# Reading the interface between a minibinder and GrdX

The target was the GrdX protein from Bacillota: MIITNNPAVTAAYEQMKNVRYVEGSYRDVLVEVRNLVHIGHELVTHPLMGSLKPNETPYRSVVVSDEPVQGCHTEAILIIEESIAVFDRFARTARPDRGAHASEIAKRDFREIDLSLLKSALDA

The starting design was a helical minibinder of 73 residues: QDARVLMRIAARLYQLLAEEARSRGISERKYRRANMEFAQFLIKLSEEFDGEDYEEFVRKAKAKMRELLEKAQ

The predicted pose of the binder on its target:
Amino acid sequence: MIITNNPAVTAAYEQMKNVRYVEGSYRDVLVEVRNLVHIGHELVTHPLMGSLKPNETPYRSVVVSDEPVQGCHTEAILIIEESIAVFDRFARTARPDRGAHASEIAKRDFREIDLSLLKSALDA
Amino acid sequence: QDARVLMRIAARLYQLLAEEARSRGISERKYRRANMEFAQFLIKLSEEFDGEDYEEFVRKAKAKMRELLEKAQ
């Protein structure tokens, strides 16, 4: 299941994969992933995969298991909580022309980069 | 300083990890673990990266990638 706020990802994968579109921010995607992890979904990709400076891009795509899985989810919980903490740490130094306020040209590039990162994770 | 440059470098590094994992016959489960650990490493590396030395960033990333691939074999 792909959790994304990137319309390019929805367009590319909604016919082939379970896609959950999040109408919101990068952080809203991470919160949705956290909610899914707390009810038993496993992480397939790291929540911050390839973002490197997560405050710079408005787009995020994360892959989780399609169904909740039985067992201990402590590691996934720690990863997603740390991912949100890392995001918030970067957001405190965000410039006003970054993330959601990036130019339309930059937003287009970020959509394509996010899609490319997702494709690399799914092709292995 | 353009985040898109660094993110494009990262995208190429993740592509290389996937290609190397396939070439070595690494299972999907072990590849997913390696990919997860590589992402954690790159995030930490990017927090220390405040510069123009992309060559050093790539060198450190490739060293970690080799370590993760060997661990997964």

The binder's first helix lay against a target helix carrying Asp109, Phe110, Ile113 and Leu117. Its second helix followed the target loop from Leu43 to Lys53 and also reached the target's C-terminal residue, Ala124. Within that loop, target Leu52 met side chains from all three binder helices.

All structures and changes in binding described here were computed predictions, with no experiment behind them. Each variant was made from the best design so far, called the parent sequence, and compared with it. Changes, always in the binder, were carried forward only if predicted affinity was higher.

## The first helix and the target surface beneath it

R4Q lowered the predicted affinity. Near the start of the first helix, binder Arg4 had formed a salt bridge with target Asp109 while lying against Ala106, Phe110 and Ile113. Glutamine hydrogen-bonded to the aspartate but no longer reached Ile113, which suggested that arginine's charge, length or both were useful.

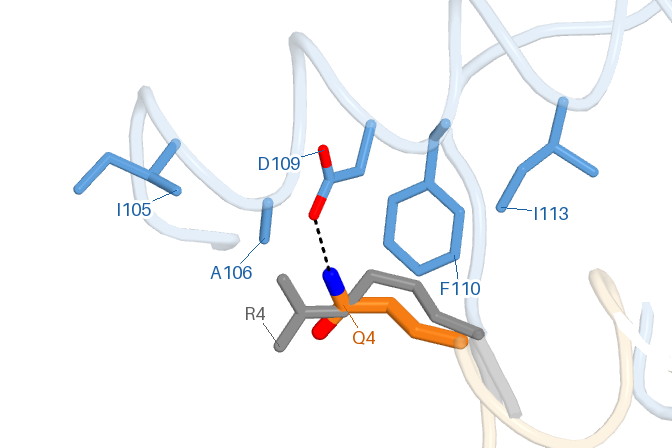
R4Q beside target Ala106, Asp109, Phe110 and Ile113, with the old side chain in gray, the new one in orange and target residues in blue. The close-ups each come from a single predicted structure, whose polar contacts are dashed; the description keeps to bonds found in a majority of the models.

With A10I, predicted affinity stayed about the same. Binder Ala10 had rested on target Leu52. Isoleucine kept that contact and added target Gly50, and binder Phe49 also came against Leu52. There seemed to be room for a larger side chain but no reward for it, and alanine stayed.

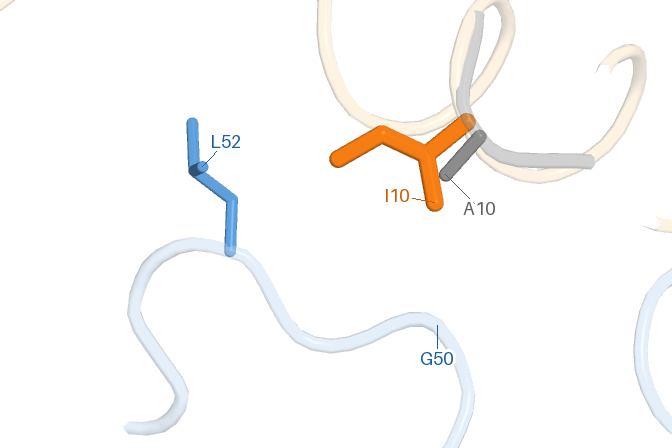
A10I next to target Gly50 and Leu52.

The combination of Y14F, E28R and I43L gave a higher predicted affinity and became the parent sequence. Binder Phe14 kept the tyrosine's contacts with target Met49 and Leu117 but lost Gly50. On the second helix, Arg28 grazed target Ala124, where glutamate had made no lasting contact. Binder Leu43 retained target Leu48 and added Leu52 and Val86. A better hydrophobic fit was plausible, although no single change could take the credit.

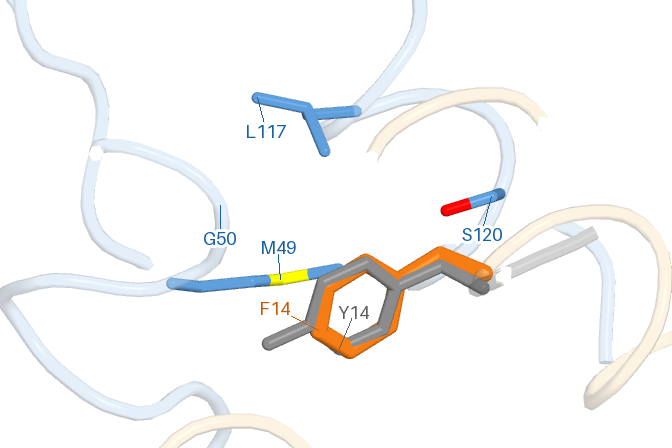
Y14F among target Met49, Gly50, Leu117 and Ser120.

## Around target Leu52 and along the flanking helix

Predicted affinity was lower for the variant carrying R8E, R22N and L42F. Binder Glu8 lost the arginine's salt bridge to target Asp109, leaving like charges near each other, and Asn22 lost a hydrogen bond to the backbone of target Asp123. Binder Phe42 spread over target Gly50, Ser51 and Leu52, while binder Ala10 shifted from Leu52 to Gly50. Either the charge reversal or crowding at the loop could have been costly.

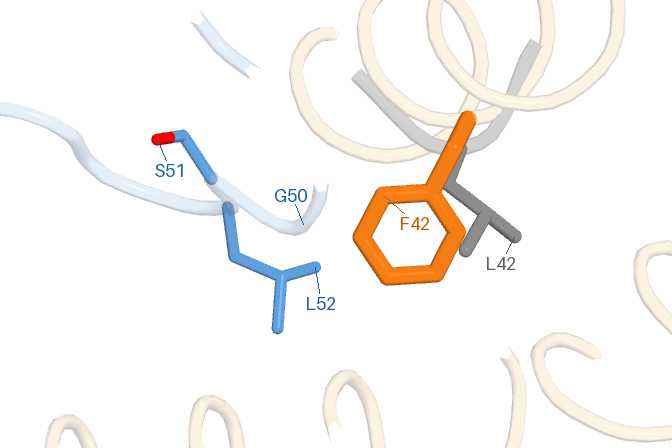
L42F beside target Gly50, Ser51 and Leu52.

L42I, made alone, also lowered predicted affinity. At this second-helix position, both leucine and isoleucine only brushed target Leu52, and binder Phe14 gained a contact with target Gly50. The contacts did not explain the result. Isoleucine branches close to the backbone and generally suits helices less well than leucine, which may have mattered.

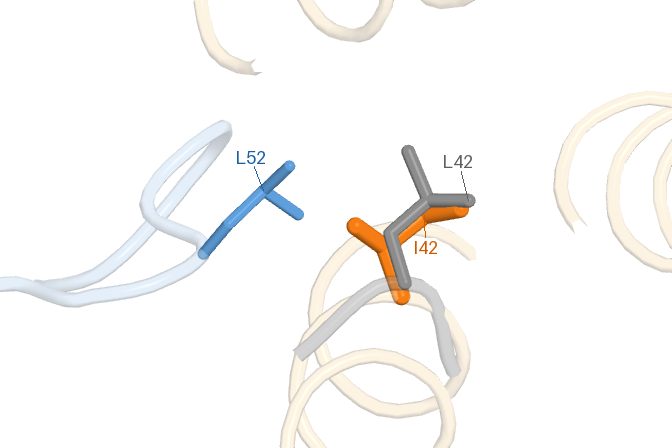
L42I near target Leu52.

R22N by itself left predicted affinity essentially unchanged. Binder Arg22, late in the first helix, had hydrogen-bonded to the backbone of target Asp123, whereas asparagine only skimmed Asp123 and Ala124. That bond appeared dispensable, pointing to R8E or L42F as the likelier source of the earlier decline.

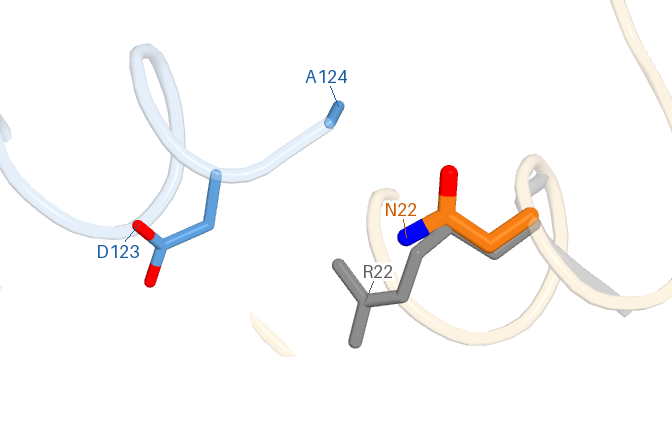
R22N near target Asp123 and Ala124.

Q1E, M7H and L43V together made no appreciable difference to predicted affinity. Binder His7 kept the methionine's contacts with target Ser51, Thr57, Phe110 and Ile113 and added hydrogen bonds to the backbone of Leu52 and Lys53. Meanwhile, the shorter binder Val43 lost target Leu52, and Glu1 gave up faint contacts with target Lys53 and Arg98. Gains may have offset losses, or each change may have mattered little.

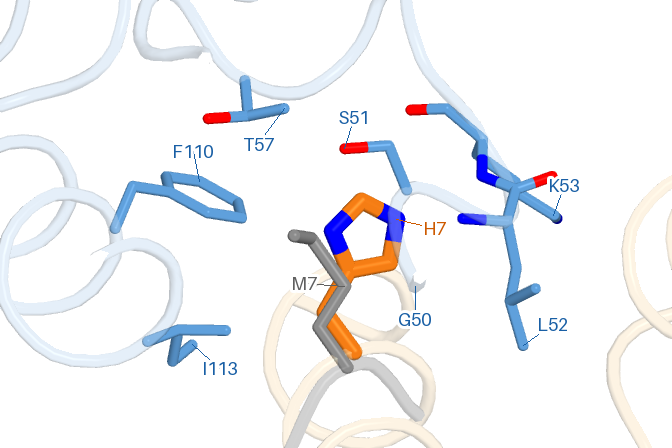
M7H among target Ser51, Leu52, Lys53, Thr57, Phe110 and Ile113.

For M7I, A10G and A18Y, all in the first helix, predicted affinity was far lower. Binder Ile7 lost target Ser51, and Gly10 kept only a light touch on the target Leu52 that alanine had rested against. Binder Tyr18 leaned on target Asp123, where alanine had skimmed Ser120 and Ala124. Glycine may have loosened both the packing and the helix, but its effect could not be separated from the others.

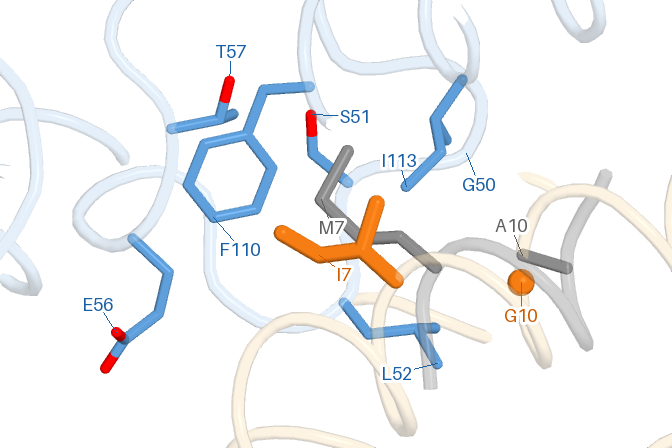
M7I and A10G with target Gly50, Ser51, Leu52, Thr57, Phe110 and Ile113.

A variant with R4N, Y31V and L42M came out lower in predicted affinity. Binder Asn4 replaced the salt bridge to target Asp109 with a hydrogen bond and lost Ala106 and Ile113. Binder Val31 lost the tyrosine's hydrogen bond to the backbone of target Ser120 and scarcely reached Ala124. Binder Met42 sat more firmly on target Leu52, apparently without making up for the shortened side chains.

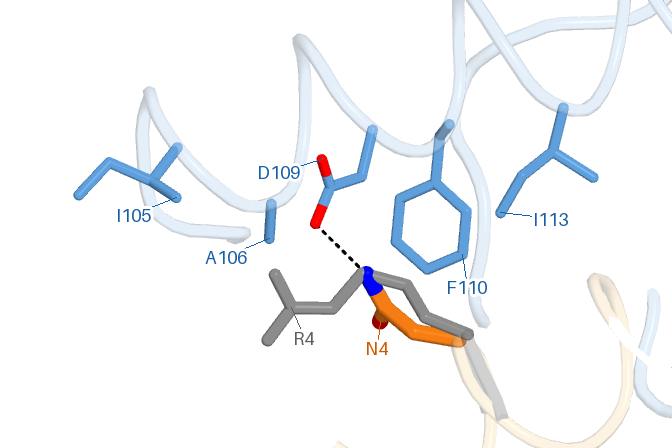
R4N beside target Ala106, Asp109, Phe110 and Ile113.

R4K, R33F and L42F likewise gave a lower predicted affinity. Binder Lys4 preserved the salt bridge to target Asp109 but lost Ala106 and Ile113, so charge alone did not reproduce arginine's contacts. On the second helix, Phe33 gave up a salt bridge to target Glu75 and found no replacement. Binder Phe42 again covered the target loop as binder Ala10 lost target Leu52. Any of these could have contributed.

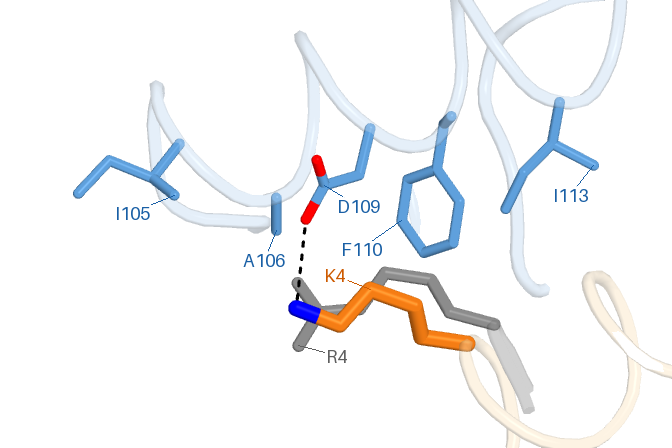
R4K with target Ala106, Asp109, Phe110 and Ile113.

## The second helix, from the target's C-terminus to its loop

Y31F raised the predicted affinity and was carried into the parent sequence. Binder Tyr31 had hydrogen-bonded to the backbone of target Ser120 and rested on Ala124. Phenylalanine lost that bond but lay against both Ala121 and Ala124, and binder Ala18 also settled onto target Ala124. A hydroxyl must shed water to bond at an interface, and this small nonpolar patch seemed better served by a plain ring.

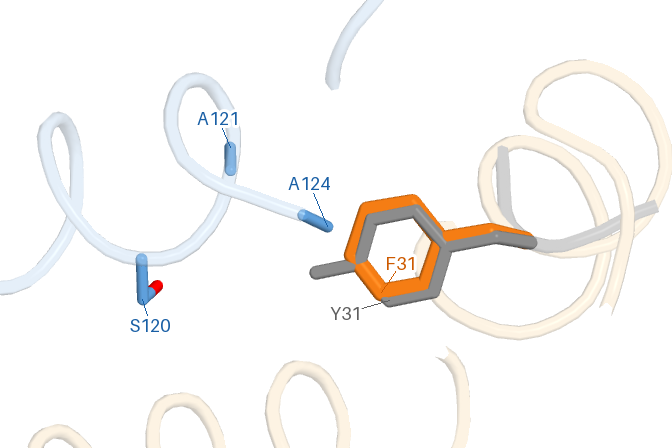
Y31F beside target Ser120, Ala121 and Ala124.

After S46Q, predicted affinity was about level with that of the new parent sequence. Binder Ser46 had hydrogen-bonded to the backbone of target Leu52 and, through its own backbone, to Lys53. Glutamine kept only the packing against Leu52. Those bonds appeared to offer little net benefit, though serine was retained.

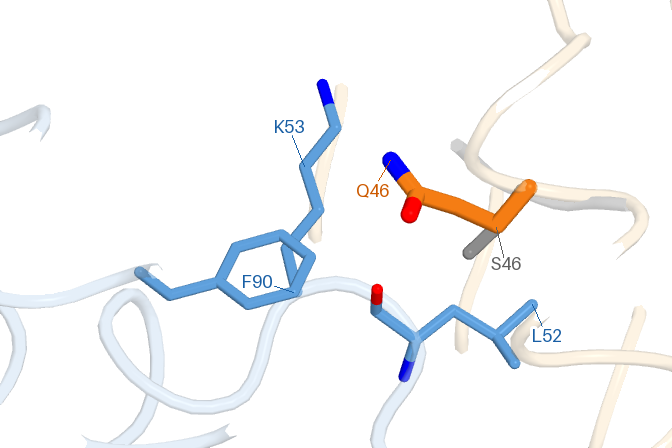
S46Q near target Leu52, Lys53 and Phe90.

F31M brought predicted affinity down. Binder Met31 still lay against target Ala124 but lost the ring's contact with Ala121. Because both side chains are nonpolar, the result suggested that shape mattered, with a flat, rigid ring covering the patch better than a flexible chain.

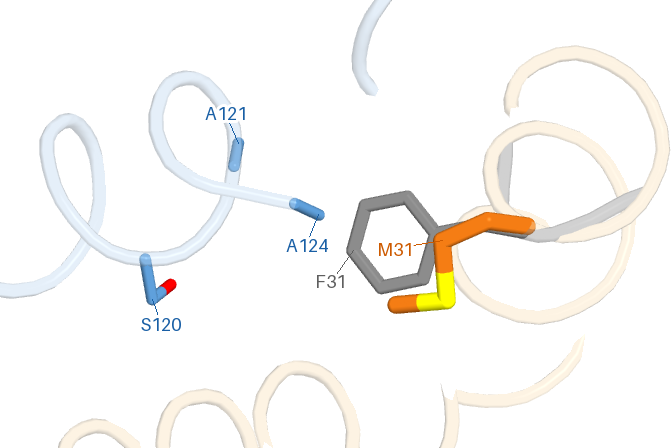
F31M next to target Ser120, Ala121 and Ala124.

Combining A11E, R32K and M36Y made predicted affinity far lower. Binder Ala11 had sat against target Leu117, whereas glutamate hydrogen-bonded to Ser116 and left the leucine. Binder Lys32 kept the arginine's contact with target Val44. Binder Tyr36 added target Val44, Ile79 and a hydrogen bond to the backbone of target Leu43. Elsewhere, binder Arg4 and Phe31 lost target Ile113 and Ala121, respectively. A charge beside a hydrophobic surface, or extra bulk at the loop, may have disturbed the overall fit.

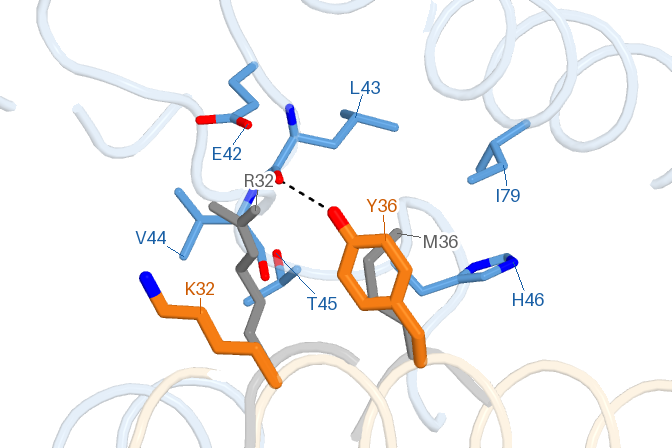
M36Y and R32K with target Leu43, Val44, Thr45, His46 and Ile79.

M36K had little effect on predicted affinity and was not kept. Binder Met36 had lain against target Leu43, Thr45 and His46. Lysine maintained the packing on Thr45 and His46 and hydrogen-bonded to the backbone of target Leu43. Its long hydrocarbon stem probably stood in for much of the methionine.

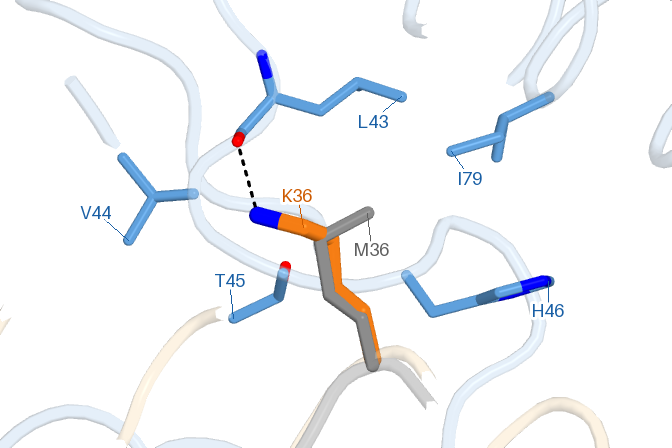
M36K beside target Leu43, Thr45 and His46.

## Across the hydrophobic face and its rim

Predicted affinity fell with A11G, F31I and F57E. Binder Gly11 hardly reached target Leu117, and Ile31 lost target Ala121 while only grazing Ala124. On the third helix, Glu57 gave up the phenylalanine's contact with target Leu52. Binder Leu6 and Phe14 also lost target Leu52 and Leu117, respectively. Thinner hydrophobic packing was a likely cause, although each change's share was unknown.

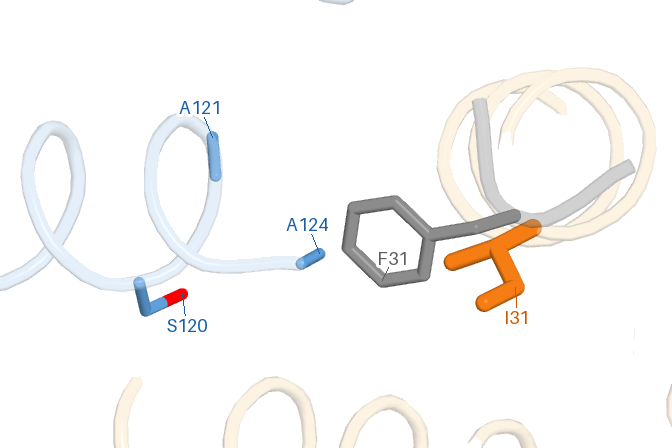
F31I near target Ser120, Ala121 and Ala124.

The changes F14L, L42E and E47N produced a lower predicted affinity. Binder Leu14 held target Met49 but no longer spanned the distance to Leu117. Binder Glu42 put a charge within grazing distance of target Leu52, and Asn47, late in the second helix, lost the salt bridge to target Arg89. Each was a plausible cost.

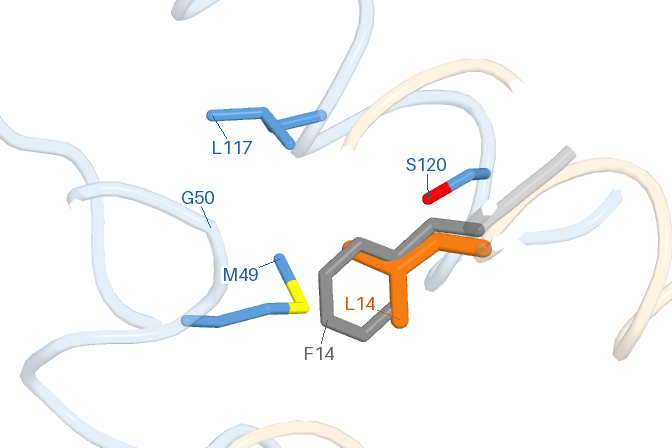
F14L among target Met49, Gly50, Leu117 and Ser120.

With F31Y, N35Q and F49A, predicted affinity was again lower. Restoring binder Tyr31 lost target Ala121, consistent with the earlier single change that favored phenylalanine. Binder Gln35 settled against target Thr45 and Met49, where asparagine had only brushed Met49 and Ala121. Binder loop position 49 made no lasting target contact in either form, so any effect there was presumably indirect. Binder Phe14 also lost target Leu117.

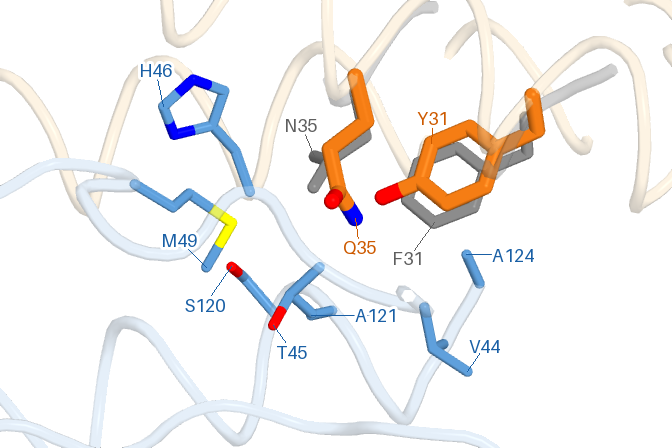
N35Q and F31Y with target Thr45, Met49, Ser120, Ala121 and Ala124.

Q1F, L43M and E47I together lowered predicted affinity. At the binder's N-terminus, Phe1 lay against target Lys53, which glutamine had only skimmed. Binder Met43 touched target Leu48 and Leu52, whereas leucine in this parent sequence rested on Leu52 alone. Binder Ile47 exchanged the salt bridge to target Arg89 for packing against Phe90. The added nonpolar contacts may not have repaid the lost charge pair.

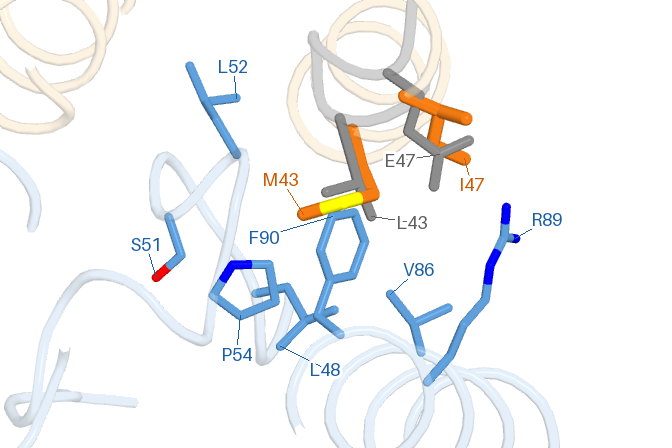
L43M and E47I with target Leu48, Leu52, Val86, Arg89 and Phe90.

## The whole interface

The best design carried Y14F, E28R, Y31F and I43L. Its predicted affinity was far higher than that of the starting design, and its interface was modelled with confidence.

Its sequence was: QDARVLMRIAARLFQLLAEEARSRGISRRKFRRANMEFAQFLLKLSEEFDGEDYEEFVRKAKAKMRELLEKAQ

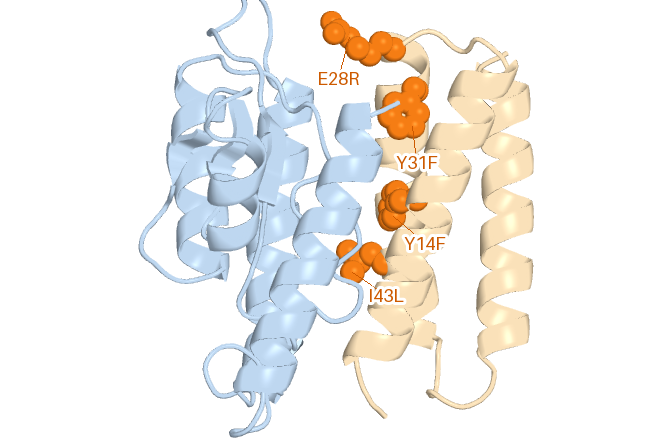
The final complex, with the target in pale blue, the binder in pale orange and the side chains that differ from the start as orange spheres.

The predictions favored a closely fitted hydrophobic face. The clearest preference was for binder Phe31 against target Ala121 and Ala124, where it outperformed both tyrosine and methionine. Binder Phe14 spanned target Met49 and Leu117, and binder Leu43 met target Leu52, although those two were adopted only as part of a combined change. Binder Leu6, Ala10 and Phe57 also surrounded target Leu52, while binder Met7 covered target Phe110 and Ile113, and binder Ala11 met target Leu117.

Around that face, the predictions favored complementary charges, most directly binder Arg4, which paired with target Asp109 and packed along the same helix. Binder Arg8, Arg33 and Glu47, opposite target Asp109, Glu75 and Arg89 respectively, also seemed worth keeping, though they were altered only alongside other residues. Binder positions 22, 36 and 46 each tolerated a polar replacement, and position 10 accepted isoleucine.

The predictions disfavored glutamine at binder position 4 and isoleucine at 42. With the uncertainty that attends combined changes, they also argued against glycine in the first helix, acidic residues facing hydrophobic target surfaces, and new aromatic bulk at binder positions 18, 36 or 42. Extra contacts or hydrogen bonds alone did not reliably raise predicted affinity, and the favored binder paired well-shaped nonpolar side chains with intact salt bridges.